The starting design was a 92-residue helical minibinder set against a bacterial PIN domain-containing protein. All structures and binding effects described here were predicted by computation, and none was measured in a laboratory.

Target sequence: MNYLIDTQILIWYQLNSSKLGPGVLALINNRKNIVQISQISLFEIAIKQKLGKLPELDITVDALTGLIRQDDFNLLDLKTKHINAYANIPLLPNHRDPFDRLLLATAFSENMPIVSADENFALYPPQIQLIANR

Starting binder sequence: MDKEIEEIAKKFKKLPKEEKIEALRELNKLLEEVKKLPGEEADRQVYILGKLRRKLALRGPVQDEAMDPSVPPIDSEKAKEIIEMAEKLLKQ

Backbone model:
Amino acid sequence: MNYLIDTQILIWYQLNSSKLGPGVLALINNRKNIVQISQISLFEIAIKQKLGKLPELDITVDALTGLIRQDDFNLLDLKTKHINAYANIPLLPNHRDPFDRLLLATAFSENMPIVSADENFALYPPQIQLIANR
Amino acid sequence: MDKEIEEIAKKFKKLPKEEKIEALRELNKLLEEVKKLPGEEADRQVYILGKLRRKLALRGPVQDEAMDPSVPPIDSEKAKEIIEMAEKLLKQ
């Protein structure tokens, strides 16, 4: 089954972080699943690294894509249909992050669940299938 | 297991750059061989080696060179020790 993981889940997985829930860890490590990583998450990581907000992930984005491929994750290219689907994502007062909203649009347009620890993702009604970080 | 992964990481951190590259190359080879195997034991071994690889690879640009096929292999006794420790971890 295809699952889109959000940027924070990807970071925690790469760091072997105990913040990653055991259910999500089992989902990601089940080799029958196809774990999708959006290029949006790579861009967000590059921004956080430049701002000094991600010192614990001290590798280039190119090296990270190599690790992602070696984990048999799929790097999902950003497509126009993902961007078009942004209009389908309701604008909520307490959830305005364009990276998060574009990830939700990607999951919606690809008809796949999104894995996230962000409780705000639960506020998006039936268009979004959320798998919470547990 | 996390204690054992930390022990391997401490030994790895002390290696010269060229021996770090070789250890990661050999770990990547071991991981790819285990991935060819079916079953729950192979799934467990892929998980363990993946966790180890992520711990070792996040410490700088050495992973880029370990993935580059144009970088020649070296004969490194310390890299072999790292792989032996990884293999012992799989048997636990």

The binder's third helix ran through the interface. Its D43 and V46 met target R31, its R53 and R54 converged on target D71, and its L58 rested against target L15, L57 and I59. Binder K35 in the second helix paired with target D72, while the fourth helix lay along target A63 to Q70.

Step 1 introduced R53D in the third helix, and the variant was predicted to bind far worse than the start. The arginine had packed against target L67 and Q70, hydrogen-bonded to Q70 and formed a salt bridge with D71. The variant could not be placed reliably, plausibly because aspartate is much shorter and brings a negative charge toward target D71. The starting design remained the running best.

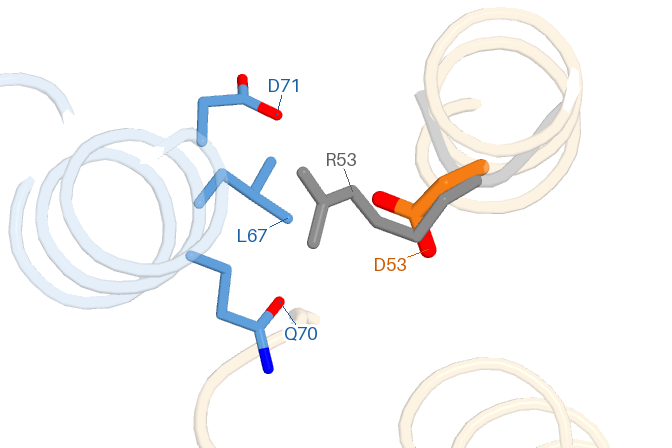
R53D is overlaid on the earlier pose, with the old side chain gray, the new one orange and target L67, Q70 and D71 blue. In every panel, a dashed line is a polar contact in that particular model; the description keeps to bonds found in a majority of the models.

Step 2 combined Q63W and M67Q in the fourth helix, and predicted binding was essentially unchanged. Tryptophan gave up the glutamine's hydrogen bond to target Q70 but covered target A63 as well as L67. Binder Q67 only grazed the surface, where methionine had rested on target G66 and Q70. Contacts also came and went elsewhere, so gains and losses may have cancelled. The pair was not kept.

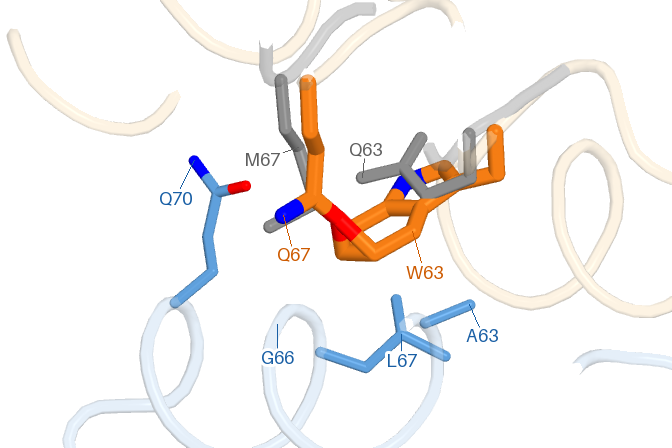
Q63W and M67Q are shown beside target A63, G66, L67 and Q70.

Step 3 made D43F and V46R in the third helix, which greatly reduced predicted binding. Binder D43 had formed a salt bridge with target R31, and V46 had packed against the same arginine. No dependable pose emerged, but removing a negative partner and adding a positive neighbour probably made this region inhospitable to R31. Both mutations were dropped.

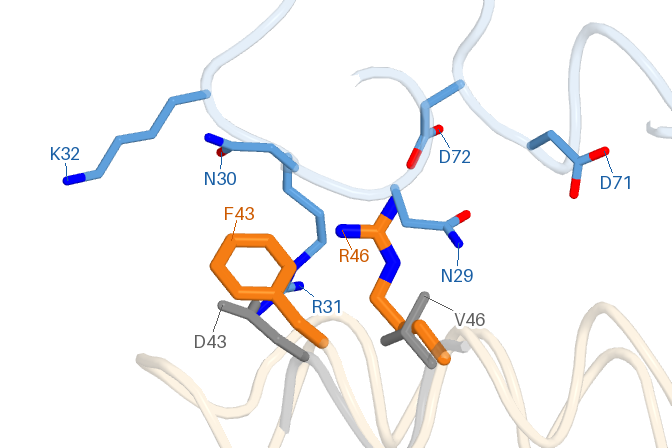
D43F and V46R are overlaid on the earlier pose near target N29, R31, K32 and D72.

Step 4 tested D64A in the fourth helix, and the design was predicted to bind better. The aspartate had touched target A63 and hydrogen-bonded to its backbone, whereas alanine made no lasting contact, so the contacts do not explain the gain. Alanine may have favored the helix, or removed a charge that was costly to shield from water. This variant became the running best.

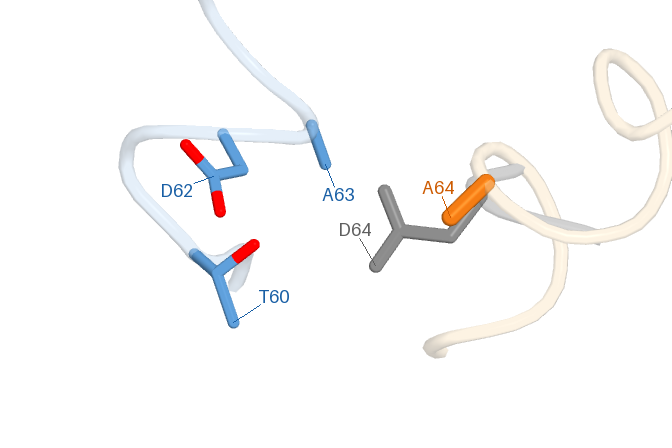
D64A is shown with target T60, D62 and A63.

Step 5 paired V34F in the second helix with L58K in the third, and predicted binding was reduced. Position 34 merely brushed target R31 with either side chain. Leucine 58 had nestled against target L15 and L57, while lysine only skimmed target D58 and I59. Lost hydrophobic packing seems the likelier cause, although the mutations were not separated. Neither was retained.

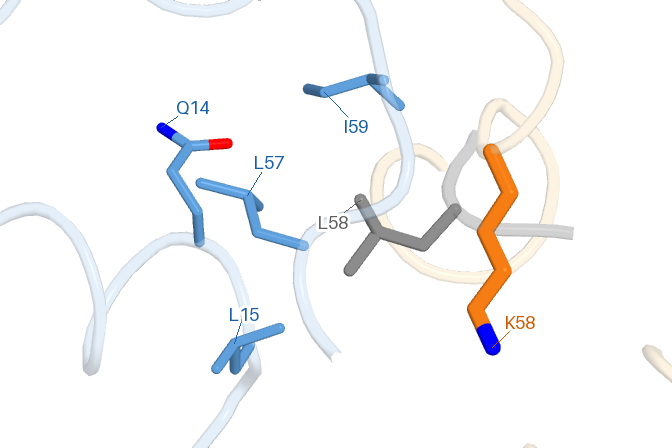
L58K is shown with target Q14, L15, L57 and I59.

Step 6 tried R54Y in the third helix, which was predicted to bind far worse. The arginine had hydrogen-bonded to target Y13 and N16, packed against Y13 and Q14, and paired with D71. Tyrosine found contacts with target Y13, N16, S17, L20 and L25, but the binder shifted and its K51 lost hold of target N16. A neutral ring apparently could not replace the arginine's charged network, and R54 stayed.

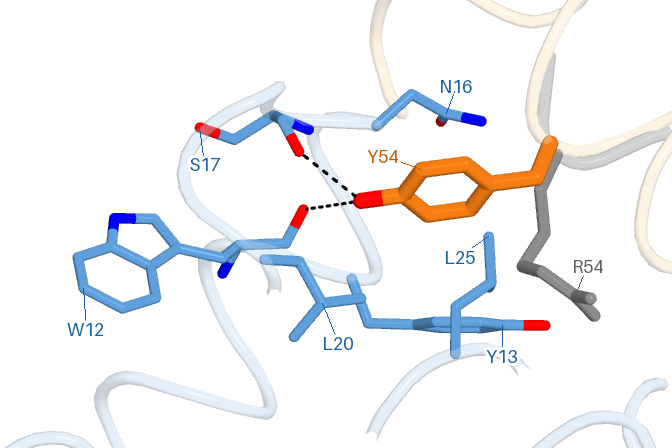
R54Y is shown near target Y13, N16, S17, L20 and L25, with the old binder overlaid on the new pose.

Step 7 brought together Y47P, A57R, G60Y and D68L, and the variant was predicted to bind worse. In the third helix, proline kept contact with target N29 but lost L25, and arginine added a hydrogen bond to target Q70. The new loop residues, Y60 and L68, made no persistent contact. The pose moved, and binder R53 came away from target L67. Proline may have distorted the helix, but no single cause was isolated, and the set was discarded.

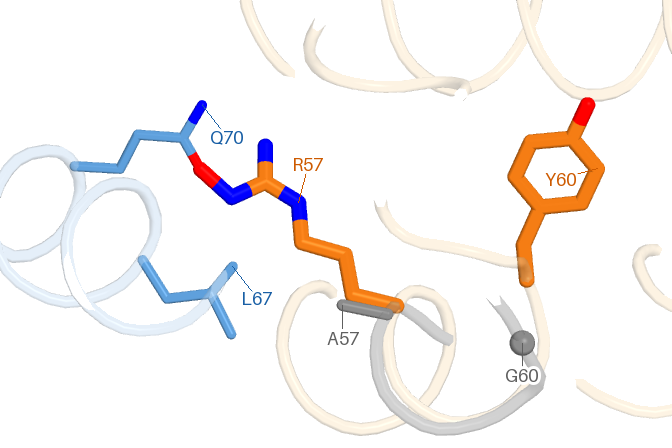
A57R and G60Y are shown with target L67 and Q70.

Step 8 combined N28Q, L37K, Y47A and M67Q, and predicted binding was greatly improved. In the second helix, position 28 traded a hydrogen bond to target Q70 for packing against it. Loop residue 37 kept its backbone hydrogen bond to target R31. Alanine 47 retained target N29 while releasing L25, and glutamine 67 retained target G66 while releasing Q70. These modest changes do not account for so large a gain, though glutamine at 28 and alanine at 47 generally suit helices better than the residues they replaced. All four mutations entered the running best, with no way to credit any one.

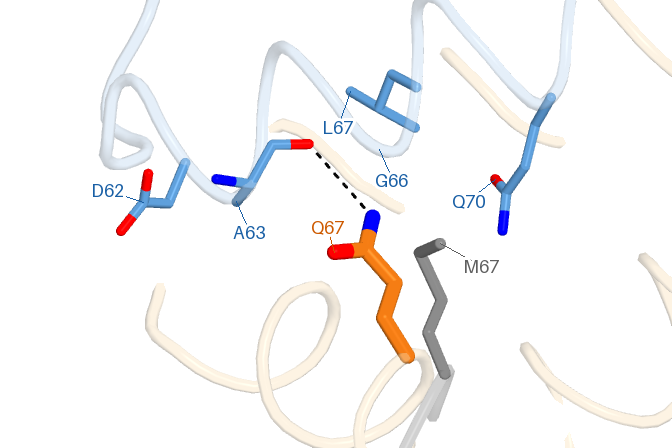
M67Q is shown with target D62, A63, G66, L67 and Q70.

Step 9 made V34I, leaving predicted binding about the same. Both side chains only glanced off target R31, so the extra carbon presumably had little to pack against. Valine was kept.

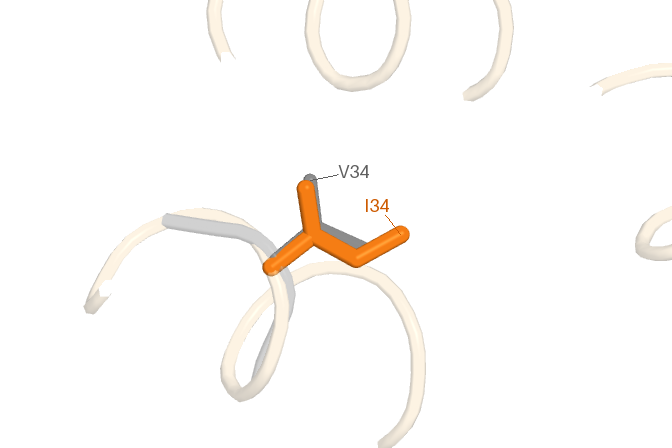
V34I is shown with no target residue near enough to draw.

Step 10 joined P38D in a loop with K51H in the third helix, and predicted binding was effectively unchanged. Position 38 stayed at the fringe of target R31. Histidine, like lysine, leaned on target N16 and hydrogen-bonded to it through the binder's backbone, a kind of bond that can survive a change of side chain. The running best stood.

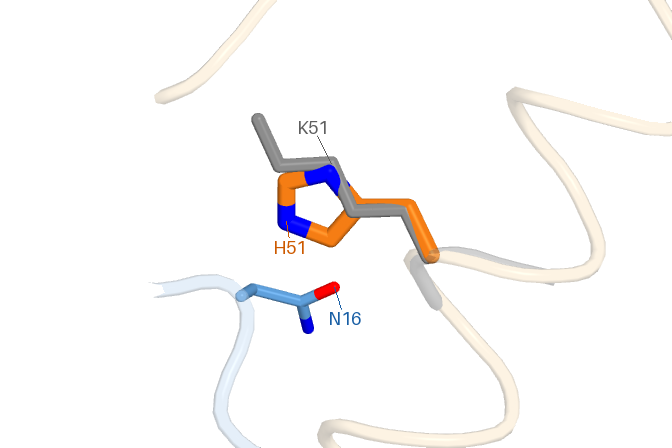
K51H is shown beside target N16.

Step 11 introduced V46Y, R54Y, Q63F and Q67S, and the design was predicted to bind far worse. Tyrosine 46 added contacts with target N29 and D72, but phenylalanine 63 lost the hydrogen bond to target Q70, and serine 67 left target G66. Tyrosine 54 again lacked the salt bridge to target D71, and again the pose shifted and binder K51 lost target N16. The resemblance to step 6 suggests that R54Y did much of the damage. None was carried forward.

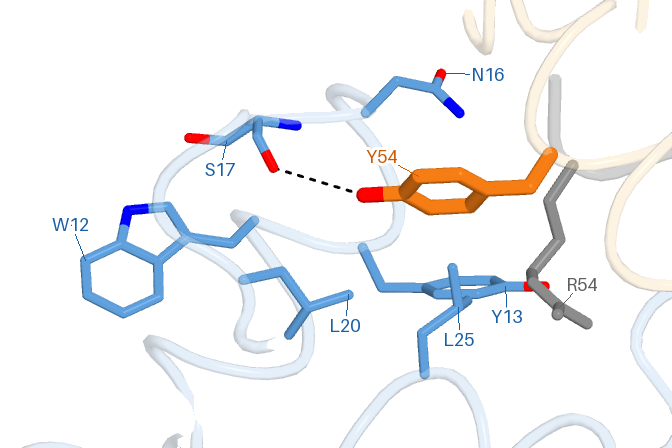
R54Y is shown among target W12, Y13, N16, L20 and L25, with the old binder superposed on the new pose.

Step 12 tested R54N, and predicted binding was sharply reduced. The variant had no trustworthy pose. Asparagine can form hydrogen bonds, but it is neutral and probably too short to link target Y13, N16 and D71 as arginine had. Polarity alone seemed insufficient, and the mutation was rejected.

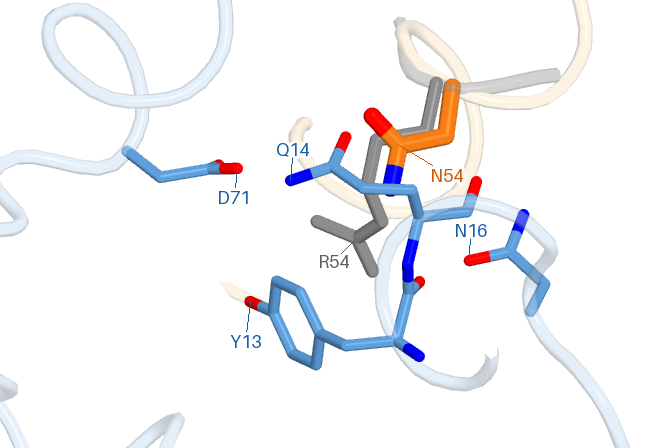
R54N is overlaid on the earlier pose with target Y13, Q14, N16 and D71.

Step 13 paired R53S with R54W, giving a variant predicted to bind far worse. Both arginines had formed salt bridges with target D71, which neither serine nor tryptophan can do. No reliable placement was found, in keeping with the losses seen when either arginine was replaced alone. Both arginines stayed.

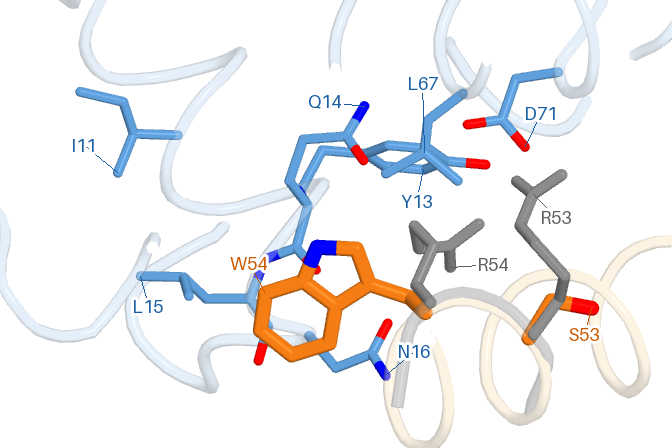
R53S and R54W are overlaid on the earlier pose near target Y13, Q14, N16, L67 and D71.

Step 14 tried V46Q, which greatly reduced predicted binding. Valine had packed against target R31, and the glutamine variant could not be positioned with confidence. A compact nonpolar group may fit best here, since the larger, more polar arginine and tyrosine had also fared badly, albeit alongside other mutations. V46 was retained.

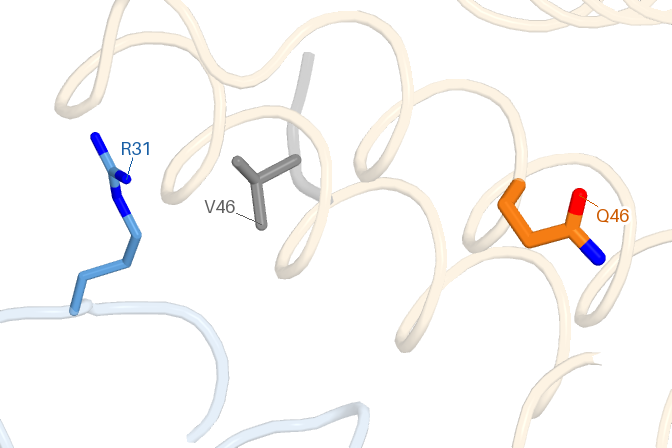
V46Q is overlaid on the earlier pose beside target R31.

Step 15 combined Q28N, K37L, D43N and Q67L, and the design was predicted to bind worse. The first two restored starting residues, with position 28 loosening from target Q70 and position 37 losing its backbone bond to target R31. Asparagine 43 still touched target R31 and bonded to its backbone, but could not form the salt bridge. The binder's new leucine 67 added packing against target Q70, while its R54 lost the salt bridge to target D71. Weaker charge pairing may explain the decline, and the set was dropped.

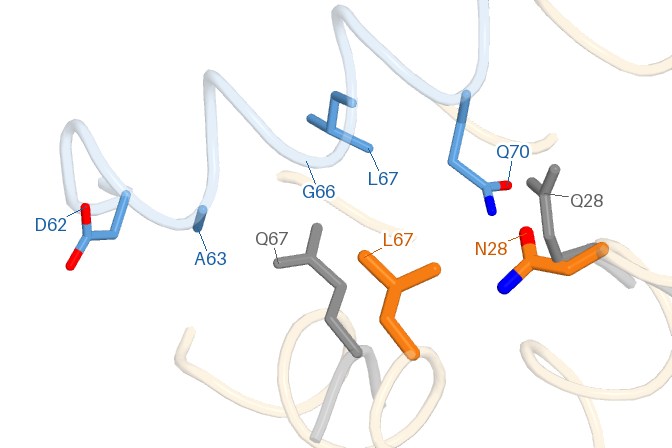
Q67L and Q28N are shown with target A63, G66, L67 and Q70.

Step 16 paired P38D with R59S, and predicted binding was improved. Position 38 still only brushed target R31. At the end of the third helix, serine gave up the arginine's salt bridge to target D58 and made no lasting contact, and binder R53 and Q67 lost some packing. The contacts therefore do not explain the gain. P38D had brought no evident benefit in step 10, which hints at R59S, but neither was tested alone. Both joined the running best.

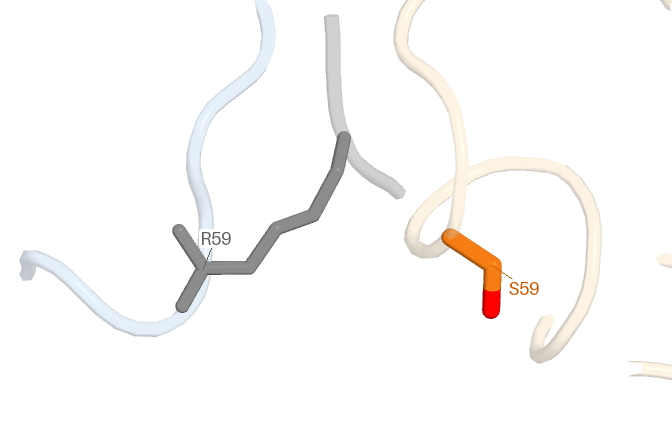
R59S is shown with the old binder overlaid on the new pose and no target residue near enough to draw.

Step 17 made R54Q and A57L in the third helix, and the variant was predicted to bind far worse. No credible pose was obtained. Glutamine removed the charge that had paired with target D71, and leucine may have crowded target L67, where alanine had fitted. Given the earlier results at position 54, losing the arginine could have been enough. Neither mutation was kept.

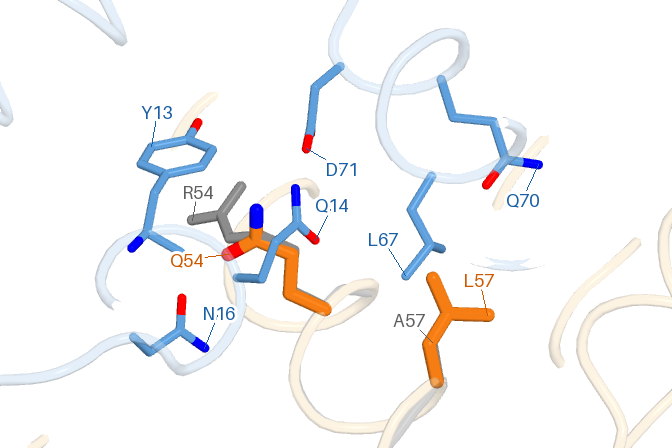
R54Q and A57L are overlaid on the earlier pose with target Y13, N16, L67 and D71.

Step 18 tested Q28D and Q67M, and predicted binding was about the same. Aspartate 28 hydrogen-bonded to target Q70 where glutamine had packed, while binder Q63 lost its own bond to Q70, perhaps an even exchange. Position 67 went from fleeting contacts to no steady one. The pair was not adopted.

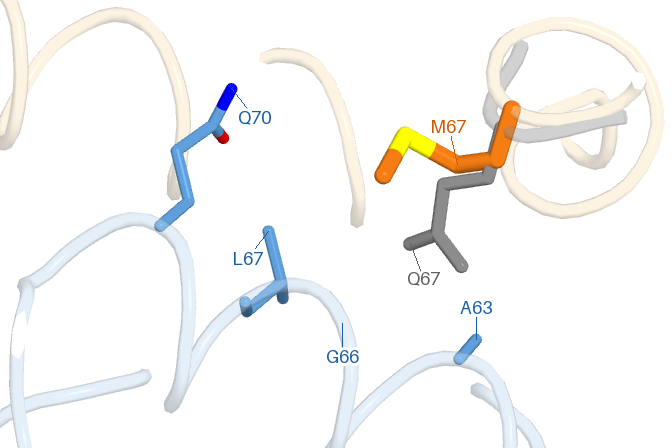
Q67M is shown with target A63, G66, L67 and Q70.

The best design overall came from step 16 and carried N28Q, L37K, P38D, Y47A, R59S, D64A and M67Q. It was predicted to bind far better than the start, and its interface was modelled with confidence.

Final binder sequence: MDKEIEEIAKKFKKLPKEEKIEALRELQKLLEEVKKKDGEEADRQVAILGKLRRKLALSGPVQAEAQDPSVPPIDSEKAKEIIEMAEKLLKQ

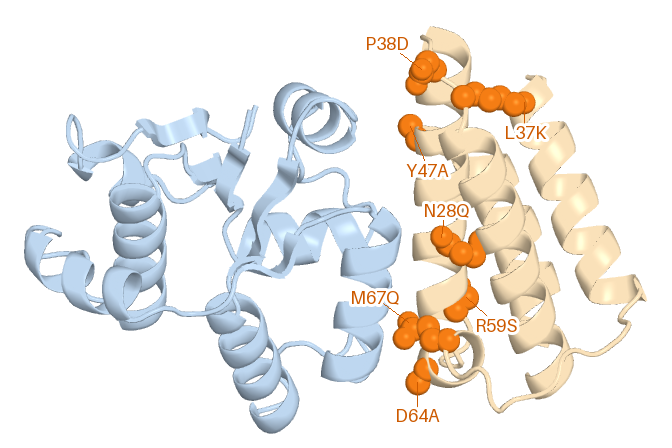
The final complex is shown with the target pale blue, the binder pale orange and the side chains that differ from the start as orange spheres.

Against this target, the predictions favor arginines at binder positions 53 and 54, both paired with target D71, with R53 also reaching target Q70 and R54 engaging target Y13, Q14 and N16. Around target R31, they favor a compact valine at 46 and, less certainly, an acid at 43, supported by backbone hydrogen bonds from binder 35 and 37. Leucine at 58 appears to suit the hydrophobic patch of target L15, L57 and I59, while binder A57 and Q63 cover target L67. The predictions argue against aromatic or neutral polar replacements at 54, an acid at 53, larger polar residues at 46, and probably a charge at 58 or proline within the third helix. The predicted gains came from leaving that core intact and changing its surroundings, with alanine at 64 the only individually demonstrated improvement, and they did not depend on adding contacts.